# Antibody substitutions against a STAS domain protein

The target is a STAS domain-containing protein from Gammaproteobacteria.

Target sequence: MSEDSSNVVVLGAQVDISMAGMLYQQLSSALDADGTAILDGTDTERVDTAGVQLLLAFRRQAEMQGRDWEWRNRPQCLAEAESLLGTETA

Starting antibody Fv, numbered sequentially along each chain: VH: QVQLVQSGAEVKKPGSSVKVSCKASGGTSDDYTISWVRQAPGQGLEWMGRISSFLDKANYAQKFQGRVTITADKSTSTAYMELSSLRSEDTAVYYCARLEYSDEGPPSLREYWGQGTLVTVSS VL: DIQMTQSPSSVSASVGDRVTITCRASQGISSSLAWYQQTPGKAPKLLIYAASKLQSGVPSRFSGSGSGTDFTLTISSLQPEDFATYYCQQFYKGAYTFGPGTKVDIK

This is the structural model for those sequences.
Amino acid sequence: MSEDSSNVVVLGAQVDISMAGMLYQQLSSALDADGTAILDGTDTERVDTAGVQLLLAFRRQAEMQGRDWEWRNRPQCLAEAESLLGTETA
Amino acid sequence: QVQLVQSGAEVKKPGSSVKVSCKASGGTSDDYTISWVRQAPGQGLEWMGRISSFLDKANYAQKFQGRVTITADKSTSTAYMELSSLRSEDTAVYYCARLEYSDEGPPSLREYWGQGTLVTVSS
Amino acid sequence: DIQMTQSPSSVSASVGDRVTITCRASQGISSSLAWYQQTPGKAPKLLIYAASKLQSGVPSRFSGSGSGTDFTLTISSLQPEDFATYYCQQFYKGAYTFGPGTKVDIK
Repeated sequence: MSEDSSNVVVLGAQVDISMAGMLYQQLSSALDADGTAILDGTDTERVDTAGVQLLLAFRRQAEMQGRDWEWRNRPQCLAEAESLLGTETA
Repeated sequence: QVQLVQSGAEVKKPGSSVKVSCKASGGTSDDYTISWVRQAPGQGLEWMGRISSFLDKANYAQKFQGRVTITADKSTSTAYMELSSLRSEDTAVYYCARLEYSDEGPPSLREYWGQGTLVTVSS
Repeated sequence: DIQMTQSPSSVSASVGDRVTITCRASQGISSSLAWYQQTPGKAPKLLIYAASKLQSGVPSRFSGSGSGTDFTLTISSLQPEDFATYYCQQFYKGAYTFGPGTKVDIK
């Protein structure tokens, strides 16, 4: 049985200002999809300030809307970016 | 402290539309949702829809899909609910409710309600 | 949309009584359930979020439990200000739904 992958957001190599518009759309779709929203960071190599803020906004919205979500292969570069910025863990 | 003030009561004829406003004042968070909930006289609560600060995305109850539009104007901190093709059974008090994520102090969720707007639909 | 039911539809109780209200969803909603209190002529007030998380300023005599399809609100010792109507609300999918309400009246 095919699974509807609209609940899976593959972040790709760059989670940054250049990708923000597309990622916002995909994350918004995952908030509406059936099942647990999954963030897949397998290929992610770079996260900038805009990327961290985008992921924090998503996490807060998921909590406000009662959506279950989880990481698939949380990127180490995200952890490094969060440490440098002093932000909450996305 | 966030306060929500709604527009005043309205009397409408069947077939017309109504647009209710909900203005937020006080401390503001960038992360919120605005829900619209109505209550007919002597009846329970009925959720109509919401708008999310995440891309200003709106979602609606199936019953109201096609008749309701929920929008927000960030420059005035005001949300709107417009209900079209009014019928007598749309007579109700309409509430807005704002759920927001607060970063002042420990992170927390807080929900604020407007005072309600009576919409009466009669011929 | 997910349908919600509540039981009982009403209850008469005395101050100090333990009151239990149940809510059932037409499908699994995990813990995406809220409890609201409403007194006549007032806007609803959020009591419990995500099935069991007590809101700030809400007395500890209120508690919530459950997951999946069956949920419970408990008032451990009823106080005069607790006579109101209580609603559950699911927020699991994009279209939320309230239960029909349970009225708690003074005996």

Every structure and outcome here comes from computational prediction, not laboratory measurement.

## CDR-H2 and CDR-L3

Step 1. Heavy L55 in CDR-H2 rests against target Y24 and Q25, and light F91 in CDR-L3 against target G66. Does heavy L55->I / light F91->Y improve binding?

Prediction: No, it makes binding worse. Heavy I55 shifts along the helix to target S28 and L31, while light Y91 keeps the G66 contact. The contacts do not clearly explain the loss.

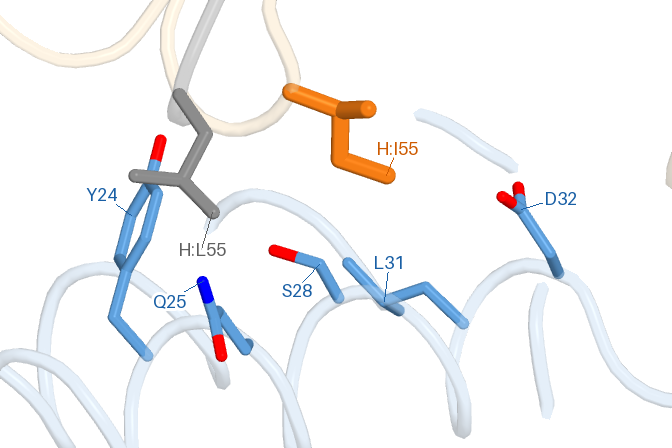
Heavy L55->I near target Y24, Q25, S28, L31 and D32, with the old side chain gray, the new one orange and target residues blue. Throughout, dashed lines are the polar contacts of just the one model drawn; the text follows the consensus of the predictions, so the two can differ.

Step 2. Light A95 in CDR-L3 has no steady target contact. Does heavy L55->I / light A95->L weaken binding?

Prediction: No, it strengthens it, and this design becomes the incumbent. Heavy I55 meets target L31 and D32. Light L95 makes no steady contact either, but light K93 trades its salt bridge with target D34 for a backbone hydrogen bond to G66. Heavy S52 loses its bond to target Q61. Step 1 also had isoleucine, so the light-chain choice separates the two, perhaps through loop shape.

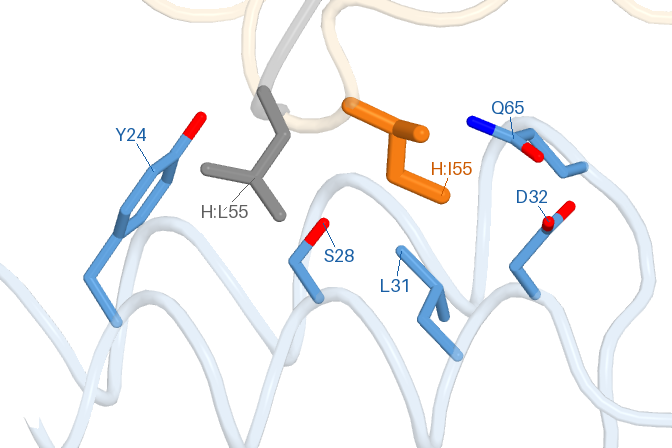
Heavy L55->I near target Y24, S28, L31, D32 and Q65, with the old binder laid onto the new pose.

## Around target R60 and Q61

Step 3. Heavy S53 in CDR-H2 hydrogen-bonds to target Q61, and heavy Y101 in CDR-H3 lies against R60. State whether heavy S53->R / heavy Y101->R is favourable or unfavourable for binding.

Prediction: Strongly unfavourable. The complex cannot be modelled reliably. Adding positive charges near target R60 plausibly causes repulsion.

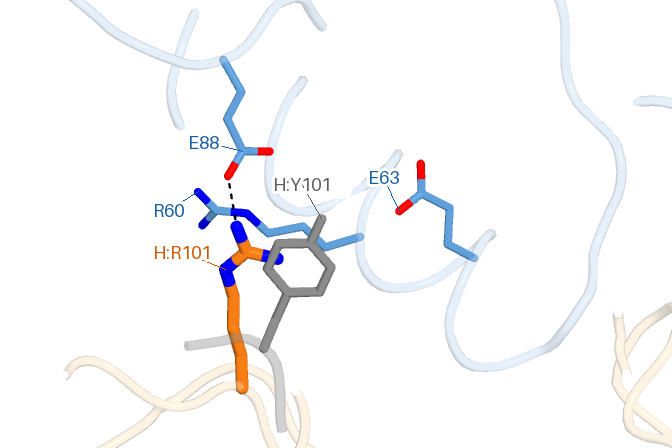
Heavy Y101->R with target R60, E63 and E88.

Step 4. Heavy T33 in CDR-H1 touches target M64. Does heavy T33->N / heavy Y101->R improve binding?

Prediction: No, it makes binding much worse. Heavy R101 forms a salt bridge with target E88 but sits near the like charges of R59 and R60. Heavy N33 bonds to target Q61, while heavy Y32 and S53 stop doing so. Repulsion and a disturbed hydrogen-bond network probably outweigh the gains.

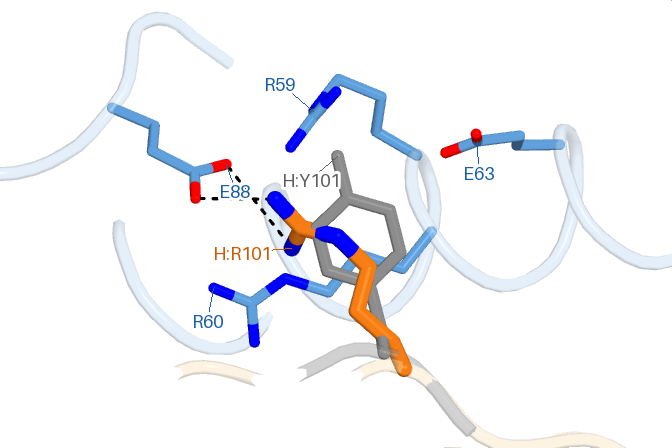
Heavy Y101->R with target R59, R60, E63 and E88.

## Helix ends and the adjoining loop

Step 5. Heavy I55 touches target L31 and D32, and light Y96 in CDR-L3 hydrogen-bonds to the backbone of target M64. Does heavy I55->L / light Y96->A weaken binding?

Prediction: No, it strengthens it, and this becomes the incumbent. Heavy L55 covers target Y24, Q25 and S28, and heavy S52 regains Q61. Light A96 has no steady contact. Leucine may fit the helix better, or removing the tyrosine may let the loops settle.

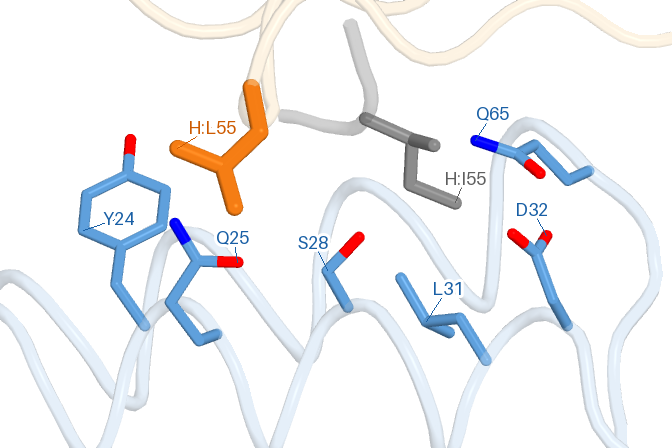
Heavy I55->L with target Y24, Q25, S28, L31, D32 and Q65.

Step 6. Heavy N59 in CDR-H2 hydrogen-bonds to target R67, and light G94 in CDR-L3 pairs its backbone with that of target Q65. State whether heavy N59->V / light G94->D is favourable or unfavourable.

Prediction: Strongly unfavourable. Heavy V59 loses contact. Light D94 keeps the backbone bond and gains a salt bridge with target R67, but approaches the negative D32. That repulsion or the lost asparagine bond could be responsible.

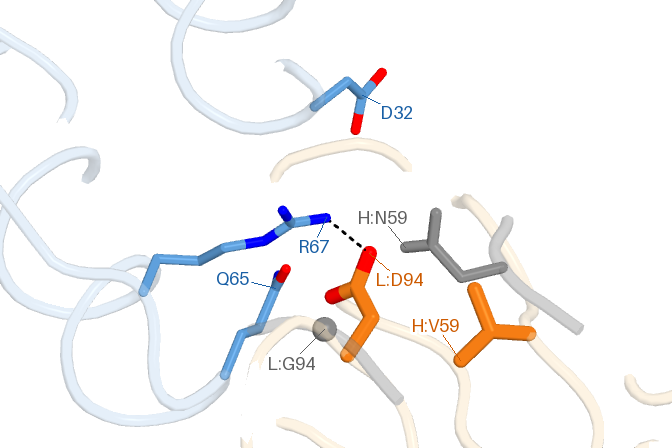
Light G94->D / heavy N59->V with target D32, Q65 and R67.

Step 7. Heavy Y101 now lies against target R60 and M64 and hydrogen-bonds to E63, while light G94 holds the backbone of target Q65. Does heavy Y101->F / light G94->S improve binding?

Prediction: No, it makes binding worse. Heavy F101 keeps the packing but lacks the hydroxyl for target E63. Light S94 adds a bond to target Q65, yet heavy N59 lets go of R67. The lost bonds may matter more than the new one.

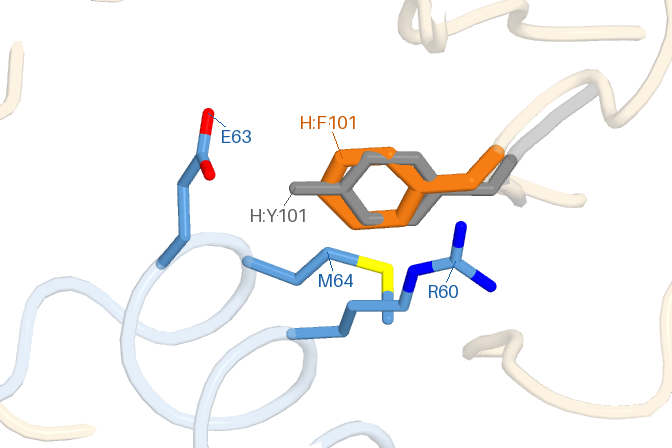
Heavy Y101->F with target R60, E63 and M64.

## Target Q61 through D68

Step 8. Heavy S52 in CDR-H2 hydrogen-bonds to target Q61, and heavy L99 in CDR-H3 rests on M64. Does heavy S52->T / heavy L99->I weaken binding?

Prediction: Yes, greatly. No dependable arrangement of the complex emerges. Both replacements branch close to the backbone, which may crowd a tight fit.

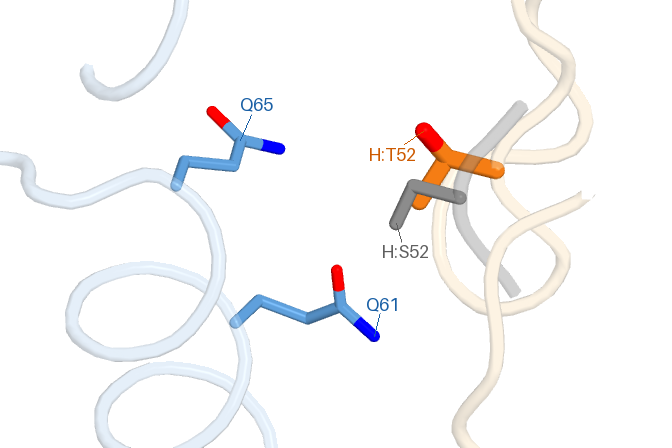
Heavy S52->T with target Q61 and Q65.

Step 9. Heavy Y32 in CDR-H1 and light G94 use their backbones to bond to target Q61 and Q65, respectively. State whether heavy Y32->N / light G94->L is favourable or unfavourable.

Prediction: Strongly unfavourable. Both new residues only graze the target, and heavy S53 and N59 also lose their hydrogen bonds. Side chains can influence backbone contacts, here probably by altering how the loops sit.

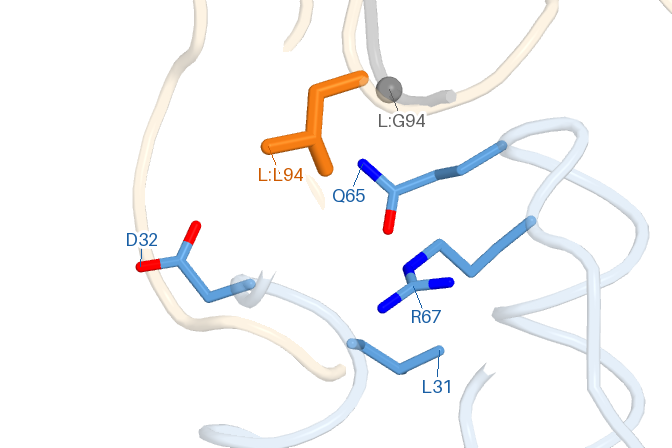
Light G94->L with target L31, D32, Q65 and R67.

Step 10. Light Y49 in the framework hydrogen-bonds to the backbone of target E63 and M64, and light Y92 in CDR-L3 to target D68. Does light Y49->H / light Y92->A improve binding?

Prediction: No, it's roughly neutral, and the incumbent stays. Light H49 makes no steady contact, and light A92 just brushes target Q65 and G66. The lost bonds apparently contribute little, perhaps because water can replace them.

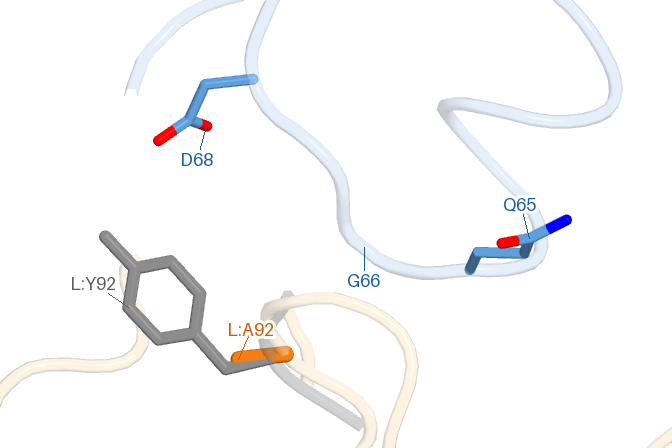
Light Y92->A with target Q65, G66 and D68.

Step 11. Heavy S52 bonds to target Q61, and light F91 covers target G66. Does heavy S52->G / light F91->G weaken binding?

Prediction: Yes, by a wide margin. Both glycines make only glancing contact, and light Y49 loses its bonds to the target backbone. Removing a hydroxyl and a ring likely leaves gaps and loosens the loops.

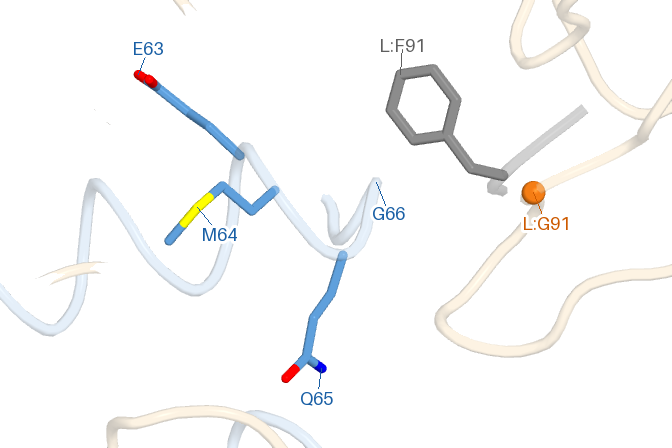
Light F91->G with target E63, M64, Q65 and G66.

## The groove between the helices and its surroundings

Step 12. Heavy F54 in CDR-H2 nestles among target Y24, L27, S28, L31, L54, A57, F58 and Q61, while light G94 bonds to target Q65. State whether heavy F54->K / light G94->R is favourable or unfavourable.

Prediction: Strongly unfavourable. The antibody's placement becomes uncertain. Burying lysine in this largely hydrophobic groove should be costly, though arginine near target R67 could also contribute.

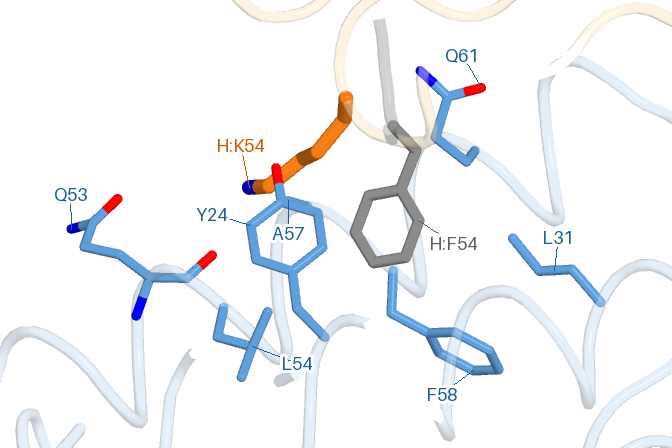
Heavy F54->K with target Y24, L31, Q53, L54, A57, F58 and Q61, the variant laid onto the earlier design's pose.

Step 13. Heavy S52 bonds to target Q61, and heavy Y101 spans target R60, E63 and M64. Does heavy S52->A / heavy Y101->T improve binding?

Prediction: No, it makes binding worse. Heavy A52 cannot make the side-chain bond, heavy T101 reaches only target R60, and heavy P107 leaves target E88. Lost polar contacts and shorter reach are likely causes.

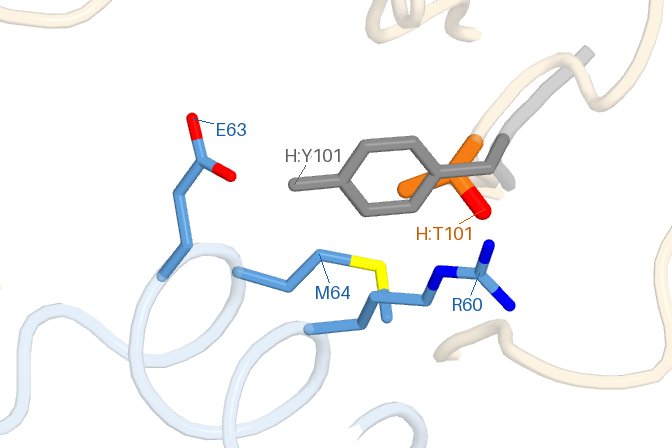
Heavy Y101->T with target R60, E63 and M64.

Step 14. Heavy L55 covers target Y24, Q25 and S28, and light F91 covers target G66. Does heavy L55->G / light F91->D weaken binding?

Prediction: Yes, severely. No trustworthy binding geometry is found. Stripping hydrophobic bulk from both places, and adding a charge at one, probably removes needed support.

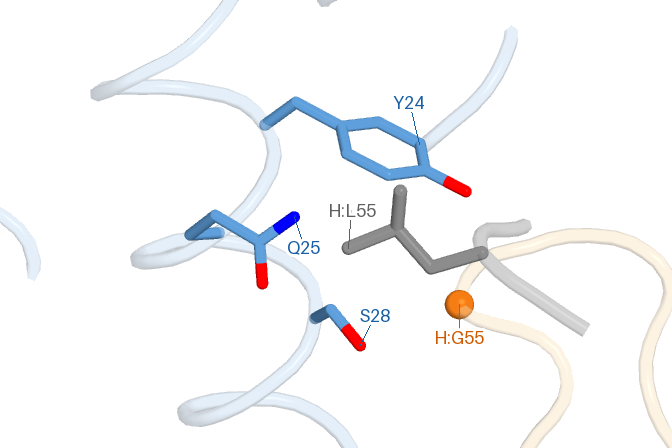
Heavy L55->G with target Y24, Q25 and S28.

Step 15. From those same contacts, state whether heavy L55->I / light F91->Y is favourable or unfavourable.

Prediction: Neither; it looks neutral, and the incumbent stays. Heavy I55 moves to target L31 and D32, and light Y91 keeps G66, though heavy S52 and light Y49 lose their bonds. The same pair does harm in step 1, so its effect appears to depend on the surrounding CDR-L3 sequence.

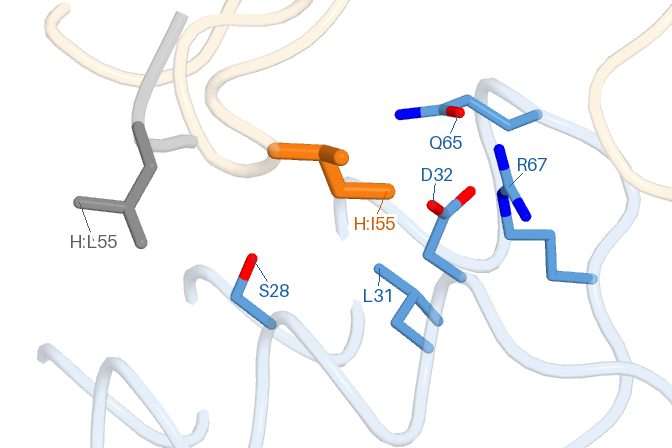
Heavy L55->I near target S28, L31, D32, Q65 and R67, with the old binder laid onto the new pose.

Step 16. Heavy N59 hydrogen-bonds to target R67, and light Y92 to target D68. Does heavy N59->W / light Y92->Q improve binding?

Prediction: No, it makes binding far worse. The modelled complex is too uncertain to read. Since light Y92 seems dispensable in step 10, the bulky tryptophan is the likelier cause.

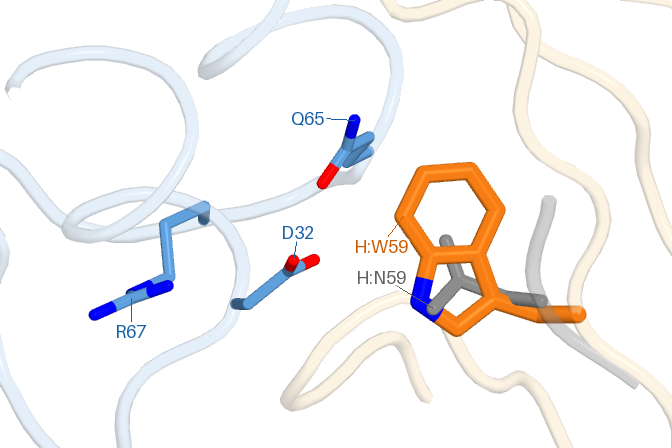
Heavy N59->W with target D32, Q65 and R67.

Step 17. Heavy D31 in CDR-H1 touches target A57 and forms a salt bridge with R60, while heavy F54 fills the groove. Does heavy D31->W / heavy F54->I weaken binding?

Prediction: Yes, sharply. The antibody finds no well-defined position. Tryptophan cannot form the salt bridge, and isoleucine may underfill the groove; either could account for the result.

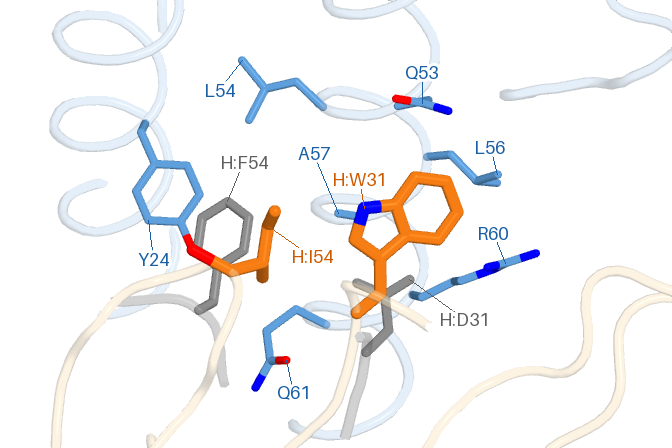
Heavy F54->I / heavy D31->W with target Y24, Q53, L54, L56, A57, R60 and Q61.

Step 18. The backbone of heavy Y32 bonds to target Q61, and heavy N59 bonds to target R67. State whether heavy Y32->L / heavy N59->Y is favourable or unfavourable.

Prediction: Strongly unfavourable. Heavy L32 loses contact, and heavy Y59 bonds to target D32 instead. Heavy D31 gains a bond to target Q61 as heavy S53 loses one. The rearranged network appears to be a poorer fit.

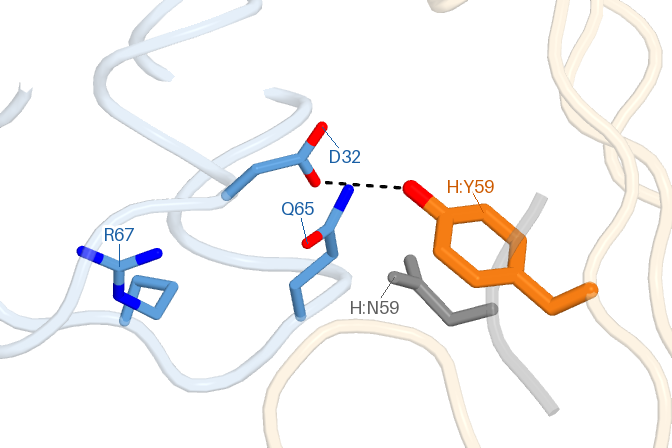
Heavy N59->Y with target D32, Q65 and R67.

## The whole interface

The best design is the incumbent from step 5, predicted with a confident interface to bind far better than the start. It differs only by light A95->L / light Y96->A. Neither new residue steadily touches the target, so they probably act by reshaping CDR-L3.

Final sequence: VH: QVQLVQSGAEVKKPGSSVKVSCKASGGTSDDYTISWVRQAPGQGLEWMGRISSFLDKANYAQKFQGRVTITADKSTSTAYMELSSLRSEDTAVYYCARLEYSDEGPPSLREYWGQGTLVTVSS VL: DIQMTQSPSSVSASVGDRVTITCRASQGISSSLAWYQQTPGKAPKLLIYAASKLQSGVPSRFSGSGSGTDFTLTISSLQPEDFATYYCQQFYKGLATFGPGTKVDIK

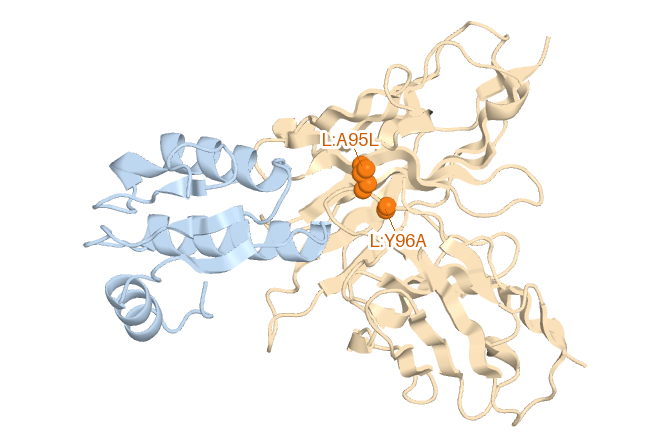
The final complex, with the target pale blue, the binder pale orange and side chains that differ from the start as orange spheres.

Because substitutions come in pairs, individual preferences remain inferences. The predictions favour an aromatic ring at heavy F54 in the hydrophobic groove, with leucine beside it at heavy position 55, where isoleucine is sometimes tolerated. Around target Q61, they favour small hydroxyl side chains at heavy S52 and S53, and keeping heavy Y32. Target R60 suits the negative heavy D31, while heavy Y101 supplies both a ring and a hydroxyl for E63. Heavy T33, L99 and L109 surround target M64.

Along target Q65 to R67, the predictions favour a compact polar heavy N59, an aromatic at light position 91 and glycine at light position 94, followed by leucine and alanine. Light Y49 and Y92 appear more forgiving. The predictions argue against positive charge near target R60, charge in the groove, bulk at heavy position 59, and new salt bridges that bring like charges together.